# A nanobody against a DUF1795 domain-containing protein

The target was a DUF1795 domain-containing protein from unclassified Nocardioides.

Target sequence: MTTENAPTWANVTLSDLLLSLQVPDGWEAEPEEYAVTLRGPSDEDYTPTVTLQEGEPEEPGHDWWLDFTEQIVGHLIDSSPGFELVGQREFRLSSLDAEVYAVTAHWESADPRVPETTQLQAWIWAGSTRMYSFSASTSVAHEERDLPVFDHMLDSVRLLPARP

Starting nanobody, numbered sequentially along the chain: EVQLVESGGGLVQAGESLRLSCAASGSGLNPFFMGWYRQPPGKQREGVAAIILDKFPLYAESVKGRFAISKANAKNTVYLQMNSLRPEDTAVYYCKVRSGSTSYWGQGTQVTVSS

Folding the sequences together gives this model.
Amino acid sequence: MTTENAPTWANVTLSDLLLSLQVPDGWEAEPEEYAVTLRGPSDEDYTPTVTLQEGEPEEPGHDWWLDFTEQIVGHLIDSSPGFELVGQREFRLSSLDAEVYAVTAHWESADPRVPETTQLQAWIWAGSTRMYSFSASTSVAHEERDLPVFDHMLDSVRLLPARP
Amino acid sequence: EVQLVESGGGLVQAGESLRLSCAASGSGLNPFFMGWYRQPPGKQREGVAAIILDKFPLYAESVKGRFAISKANAKNTVYLQMNSLRPEDTAVYYCKVRSGSTSYWGQGTQVTVSS
Repeated sequence: MTTENAPTWANVTLSDLLLSLQVPDGWEAEPEEYAVTLRGPSDEDYTPTVTLQEGEPEEPGHDWWLDFTEQIVGHLIDSSPGFELVGQREFRLSSLDAEVYAVTAHWESADPRVPETTQLQAWIWAGSTRMYSFSASTSVAHEERDLPVFDHMLDSVRLLPARP
Repeated sequence: EVQLVESGGGLVQAGESLRLSCAASGSGLNPFFMGWYRQPPGKQREGVAAIILDKFPLYAESVKGRFAISKANAKNTVYLQMNSLRPEDTAVYYCKVRSGSTSYWGQGTQVTVSS
């Protein structure tokens, strides 16, 4: 990403989800009961989106993530025609030592009017008590522009402590 | 019918290496997950390493940097190279293969690491 194309970033706190992240200027937030959808500027027939959603807590972590990953990838294969996994990342956030697993995938919509999609899908968890999904989508035609933005947004997530 | 053939286990001294293999065969088998689990004595079975969609390795934290998973050019055979073995790596190692919604497990191969 060149400095001419680098977005200006704002820190955004999503209080109902107890997290914050950096979001490009000009993106709009649509809050829901257990989720927030962030929408970027439309480019003709496509709008890049990121949805952060509370998940159900899982068992306390040790090496269970192989089973978790298998289940999630199996679900995506079963539910997404033309699914192709094109990348993965595993890392930790400094906030609350949260674990992150992320996959980047392509698929084709059953609706031929919808272009082939690139999605970065991530799961974030802090022990057994807090889990979130991070679902970012764009078209394959725009992925070189948008994936670095999605990666930055994901990398910038901070989990806020629950109030005592 | 799907068959998994595991091999490569044995008794070694700490610091040595072993290489496990698992060959999966069967008509209609198109696995997206091939990997290794282990059951240490008196403990629950735990994940060790896997390859997703023939290209993305995953590792348990306890084996990162010491174990390497790979898949042969001939499809449906997975290898686990286990280096710098420790006594706590002692376990029965099981191959797991998942194709669609069905999981297949090998019979297990014993790995014993003496001090």

All structures and effects on binding described here were computed by a predictive model, and none was measured in a laboratory.

## CDR1 and CDR2 at the helix and strands

The first design put leucine in place of the binder's Phe32 and asparagine in place of Leu53, and was predicted to weaken binding. Phe32, in CDR1, had lain against Glu70, Val73, Gly74 and Ile77 of the target's helix, while Leu53, in CDR2, had met Leu85 on a target strand. The variant could not be placed reliably, perhaps because it offered less nonpolar surface. The starting nanobody remained the incumbent, the best design so far.

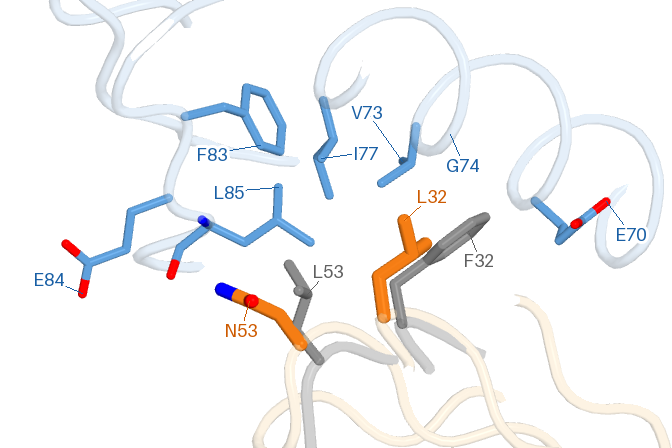
Leucine at 32 and asparagine at 53 near target Val73, Ile77 and Leu85, with old side chains gray, new ones orange and target residues blue. Here and below, any dashes link polar atoms that lie close in one sampled model; the discussion ignores those that don't recur across predictions.

Glutamate in place of both Phe32 and Phe56, with phenylalanine in place of Leu53, was expected to hurt. Phe56 had covered the target from Leu85 to Gln88. No dependable complex emerged, and exchanging aromatic rings for negative charges plausibly suited this acidic target poorly.

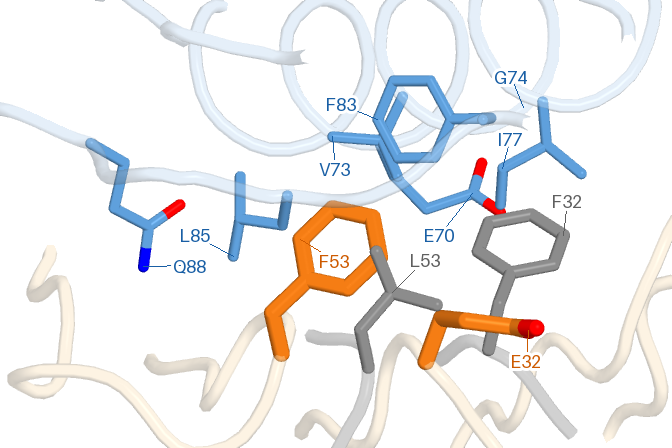
Glutamate at 32 and phenylalanine at 53 near target Glu70, Ile77 and Leu85.

Valine in place of Phe33, with lysine in place of Tyr59, gave a predicted loss. Phe33 had rested on the target's Glu70, whereas Tyr59 had only grazed its Trp65 and Leu66. The binding mode became uncertain. Valine may have been too short to reach the helix, though the mutations were not separated.

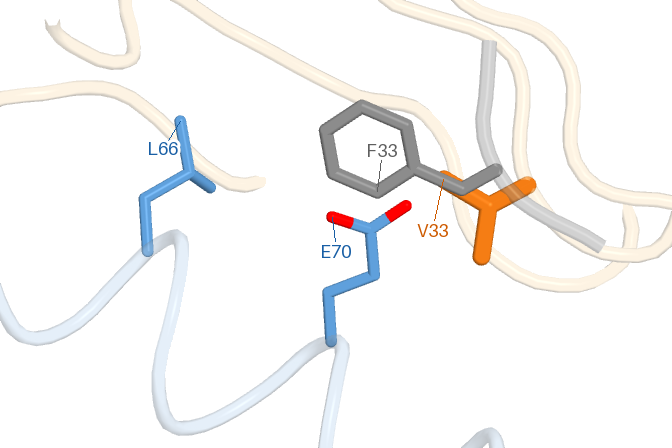
Valine in place of Phe33, beside target Leu66 and Glu70.

## Around the target's Glu70

Threonine in place of Tyr59 and arginine in place of Lys96 were predicted to be damaging. Lys96, in CDR3, had formed a salt bridge with the target's Glu70. Arginine kept the charge, yet the model found no convincing arrangement. Its bulkier tip or the loss of the tyrosine could have been responsible.

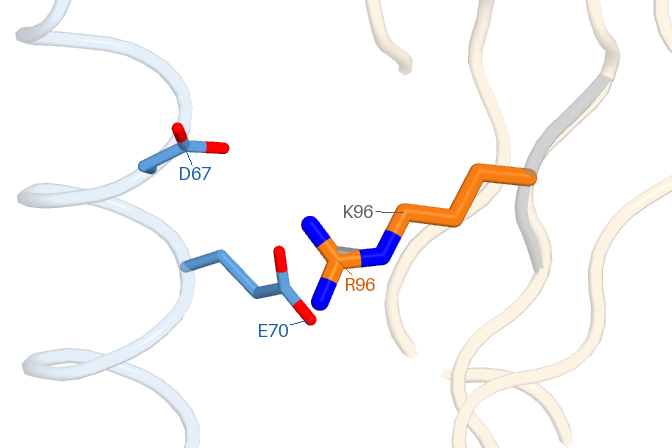
Arginine in place of Lys96, beside target Asp67 and Glu70.

Isoleucine in place of Leu53, together with lysine in place of Arg98, was expected to hurt. Leu53 had touched the target's Leu85, and Arg98 had both leaned on its Glu70 and paired with that charge. These conservative mutations left the complex poorly defined, suggesting that shape mattered as well as chemical class.

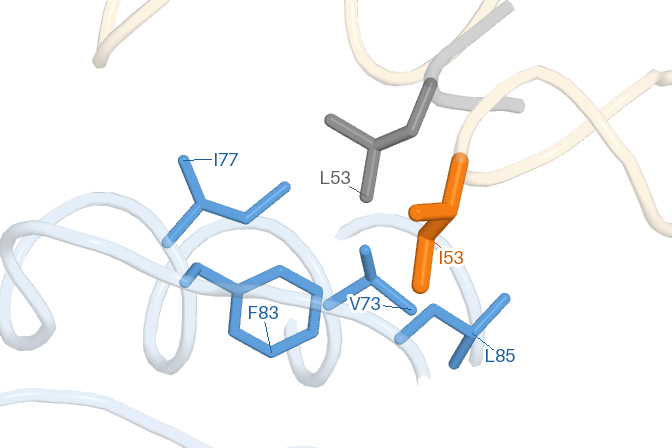
Isoleucine in place of Leu53, near target Val73, Phe83 and Leu85.

A predicted loss followed from histidine in place of Phe33 and glutamate in place of Tyr59. Histidine offered a smaller, more polar ring where phenylalanine had met the target's Glu70, and glutamate added charge at the edge of the interface. With no reliable placement, their effects could not be distinguished.

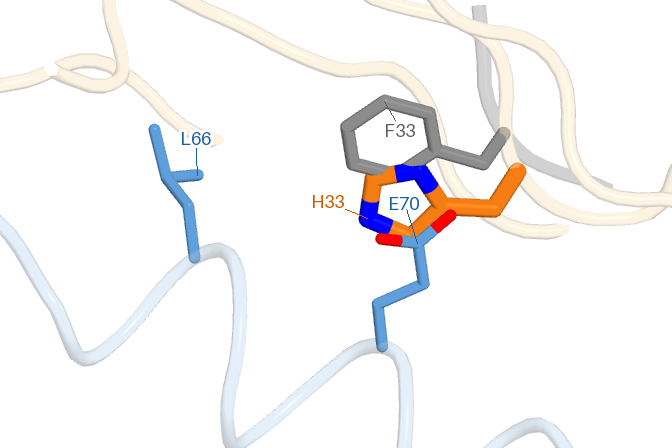
Histidine in place of Phe33, beside target Leu66 and Glu70.

Glycine in place of Phe33, aspartate in place of Lys96 and arginine in place of Ser103 were predicted to weaken binding. All three binder positions had adjoined the target's Glu70, Ser103 only marginally. The model no longer settled on a complex, plausibly because a ring had gone and a salt bridge had given way to repulsion.

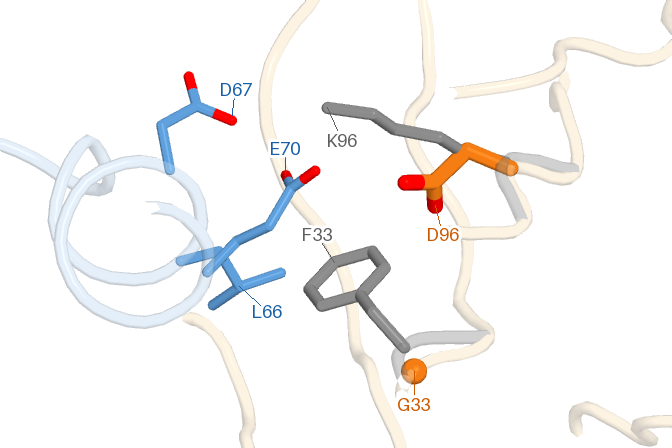
Glycine at 33 and aspartate at 96 near target Leu66, Asp67 and Glu70.

## The aromatic and aliphatic contacts

Asparagine in place of Phe33 and glutamine in place of Leu58 were predicted to be damaging. Leu58 had nestled against the target's Trp65, Thr69 and Tyr101, and Phe33 against its Glu70. The variant's position was uncertain. Amides are costly to bury without hydrogen-bond partners, which may explain the result.

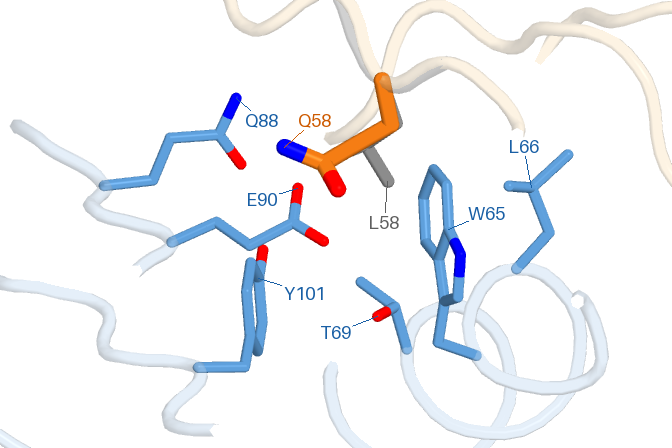
Glutamine in place of Leu58, near target Trp65, Thr69 and Tyr101.

Isoleucine in place of Pro31, tryptophan in place of Phe33 and glutamate in place of Lys55 were predicted to be advantageous. Trp33 kept the contact with the target's Glu70 and extended to its Leu66. Neither Ile31 nor Glu55 touched the target steadily, so the larger ring was the likeliest contributor, although it was not tested alone. The binder's Leu58 also gained the target's Gln88, while Phe32 left Glu70. This design became the incumbent.

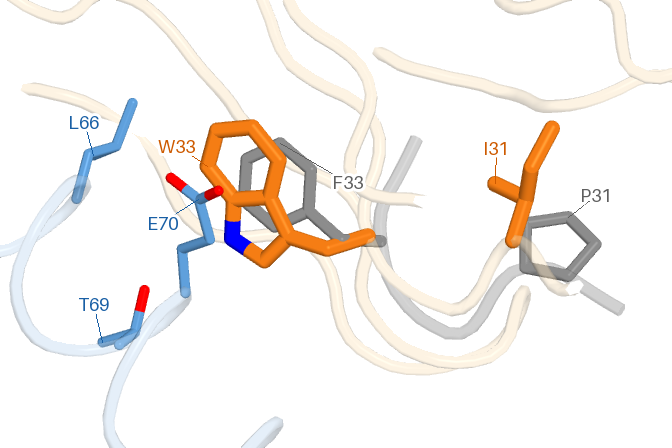
Isoleucine at 31 and tryptophan at 33, with target Leu66, Thr69 and Glu70.

Histidine in place of Phe32, leucine in place of Ala50 and tyrosine in place of Lys96 brought a large predicted loss. In the incumbent, Phe32 had covered the target's Val73, Gly74 and Ile77, Ala50 had touched its Leu66, and Lys96 had bridged to its Asp67 and Glu70. No credible complex remained. A more polar ring, crowding and the missing charge could each have contributed.

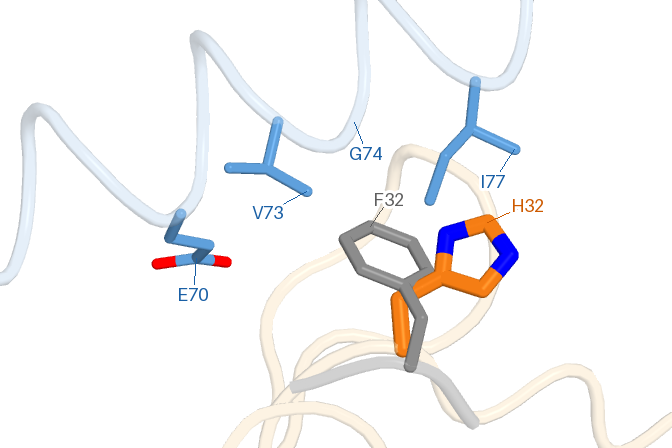
Histidine in place of Phe32, near target Val73, Gly74 and Ile77.

## CDR2 on the target's strands

Serine in place of Pro57 and valine in place of Leu58 were predicted to strengthen binding greatly. Pro57 had made a backbone hydrogen bond to the target's Gln88, whereas Ser57 merely brushed its Tyr101. Val58 kept the target's Trp65 and traded Thr69 and Gln88 for Tyr101 and Trp125.

Neighboring residues shifted too. The binder's Ile52 moved from the target's Val73 to Thr69 and Trp123, and Trp33 picked up Val73 as Phe32 left it and Gly74. Removing proline's backbone constraint may have let CDR2 settle onto the aromatic residues of the strands, though neither mutation was isolated. Both were carried forward in the new incumbent.

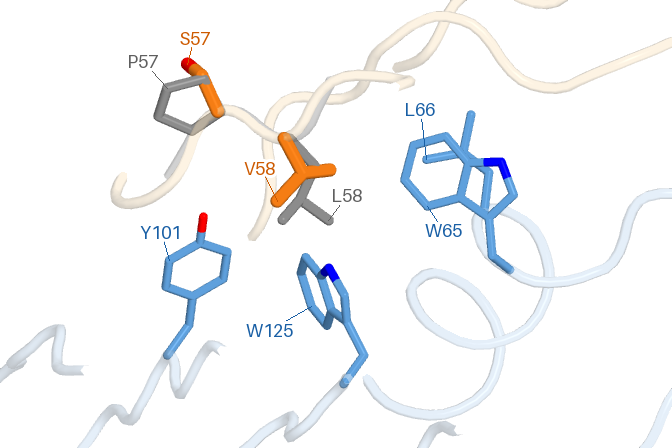
Serine at 57 and valine at 58 near target Trp65, Tyr101 and Trp125.

Isoleucine in place of Leu53, methionine in place of Phe56 and leucine in place of Tyr59 were expected to hurt. Ile53 kept the target's Phe83, Leu85 and Val103 but lost its Val73, Leu76 and Trp123. Met56 kept the target's Tyr101 and reached Trp123 and Trp125, giving up Gln88, Ala102 and Val103. Leu59 stayed peripheral. Leucine at 53 had apparently spanned helix and strands better than isoleucine, which branches closer to the backbone. The incumbent stood.

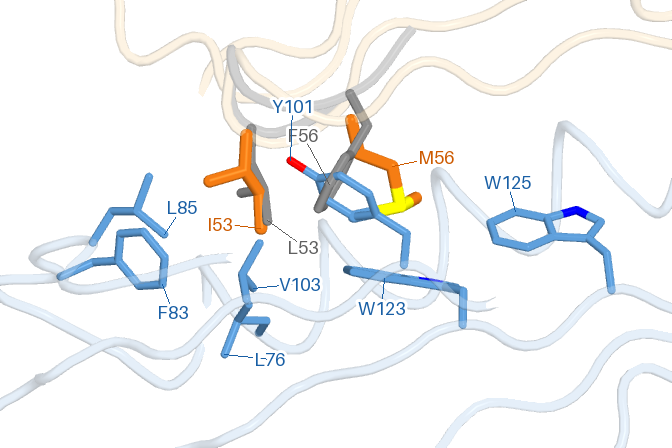
Isoleucine at 53 and methionine at 56 near target Leu85, Tyr101, Val103 and Trp123.

## CDR1 and CDR3 at the end of the helix

Tryptophan in place of Phe32, with valine in place of Gly100, was predicted to be severely damaging. Phe32 had by then been resting on the target's Ile77 and Phe83, and Gly100 had only skimmed its Asp78. The variant could not be positioned with confidence. The larger ring may not have fitted, but this design alone could not assign the cause.

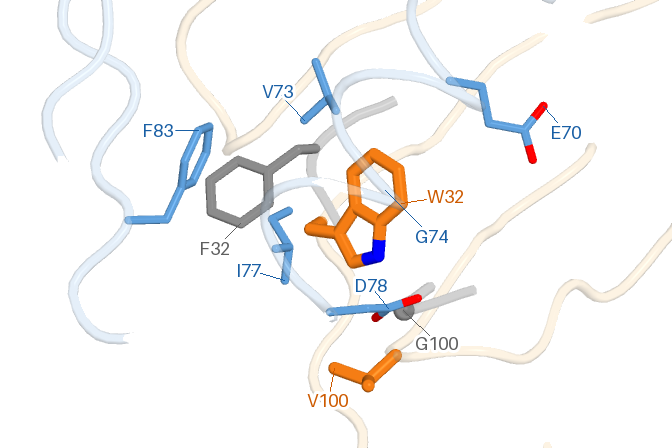
Tryptophan at 32 and valine at 100 near target Ile77, Asp78 and Phe83.

Histidine in place of both Ser101 and Ser103 was predicted to be tolerated, with essentially no change. The binder's His101 turned a glancing contact with the target's Asp78 into packing and a hydrogen bond. His103 lay against the target's Glu70 but lost the serine's hydrogen bond to it. The effects may have canceled, and the incumbent was kept.

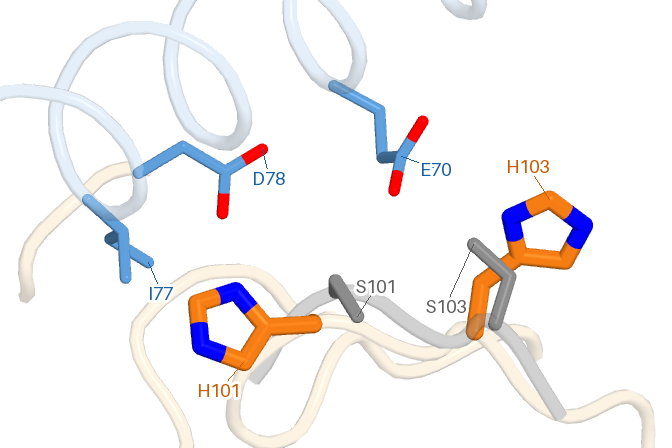
Histidines at 101 and 103 near target Glu70, Ile77 and Asp78.

Lysine in place of Asn30, leucine in place of Val58 and valine in place of Gly100 gave a predicted gain. Position 30 had no steady target contact before or after, and Val100 only grazed the target's Ile77 and Asp78. Leu58 kept the target's Tyr101 and Trp125 but released Trp65.

In the binder's framework, Arg45 gained a salt bridge to the target's Asp63, Tyr37 shifted its packing from Asp67 to Asp63, and Glu46 moved from Asp63 to His62. Ala50 lost the target's Leu66. The local contacts did not clearly explain the gain, and this design became the incumbent. In hindsight, it suggested that Trp32 had been more troublesome than Val100, and that the earlier gain in CDR2 owed more to Ser57 than to Val58.

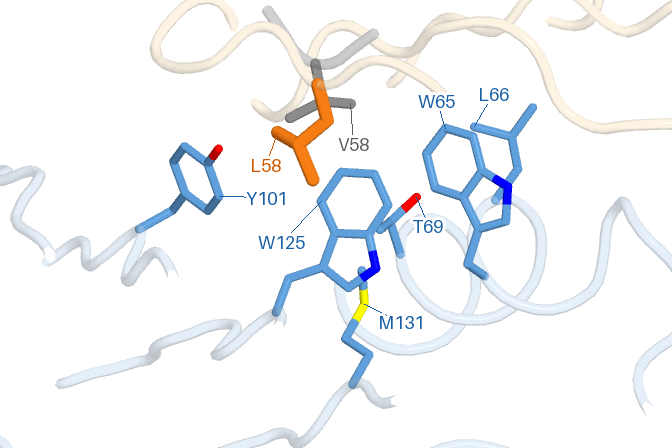
Leucine in place of Val58, near target Trp65, Tyr101 and Trp125.

## The whole interface

That design was the best overall, with a confidently modelled interface and a large predicted gain over the start. It carried Lys30, Ile31, Trp33, Glu55, Ser57 and Val100, with the original leucine restored at 58.

Final nanobody: EVQLVESGGGLVQAGESLRLSCAASGSGLKIFWMGWYRQPPGKQREGVAAIILDEFSLYAESVKGRFAISKANAKNTVYLQMNSLRPEDTAVYYCKVRSVSTSYWGQGTQVTVSS

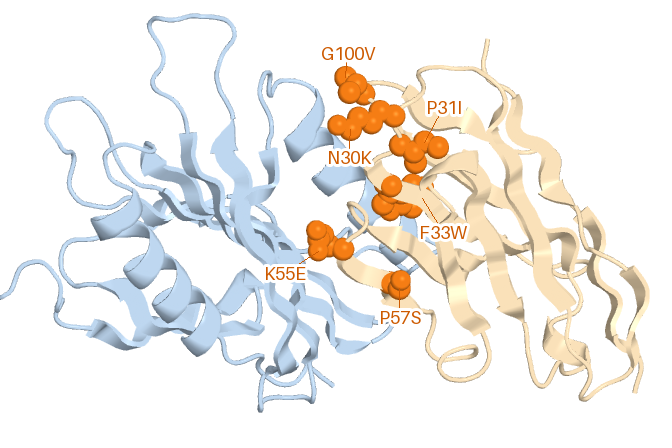
The whole final complex, with the target pale blue, the binder pale orange and side chains that differ from the start as orange spheres.

The predictions favored large nonpolar side chains across the target's helix and strands. In CDR1, Phe32 met the target's Ile77, and Trp33 covered its Leu66, Glu70 and Val73 while hydrogen-bonding to Thr69. In CDR2, Ile52, Leu53, Phe56 and Leu58 shared the patch formed by the target's Leu85, Tyr101, Val103, Trp123 and Trp125. Serine appeared preferable to proline at binder position 57, and either leucine or valine served at 58.

Around this core, the predictions favored positive charges facing the target's acidic residues: Lys96 against Glu70, Arg98 against Glu70 and Asp78, Arg45 against Asp63, and Lys64 against Glu99. The binder's Tyr37 and Ser103 added hydrogen bonds to the target's Asp67 and Glu70, respectively.

The predictions disfavored designs that replaced the binder's Phe32, Leu53, Phe56, Tyr59, Lys96 or Arg98, put a smaller residue at 33, or made 58 polar. Since every mutation came with others, these cautions applied most firmly to the combinations tried.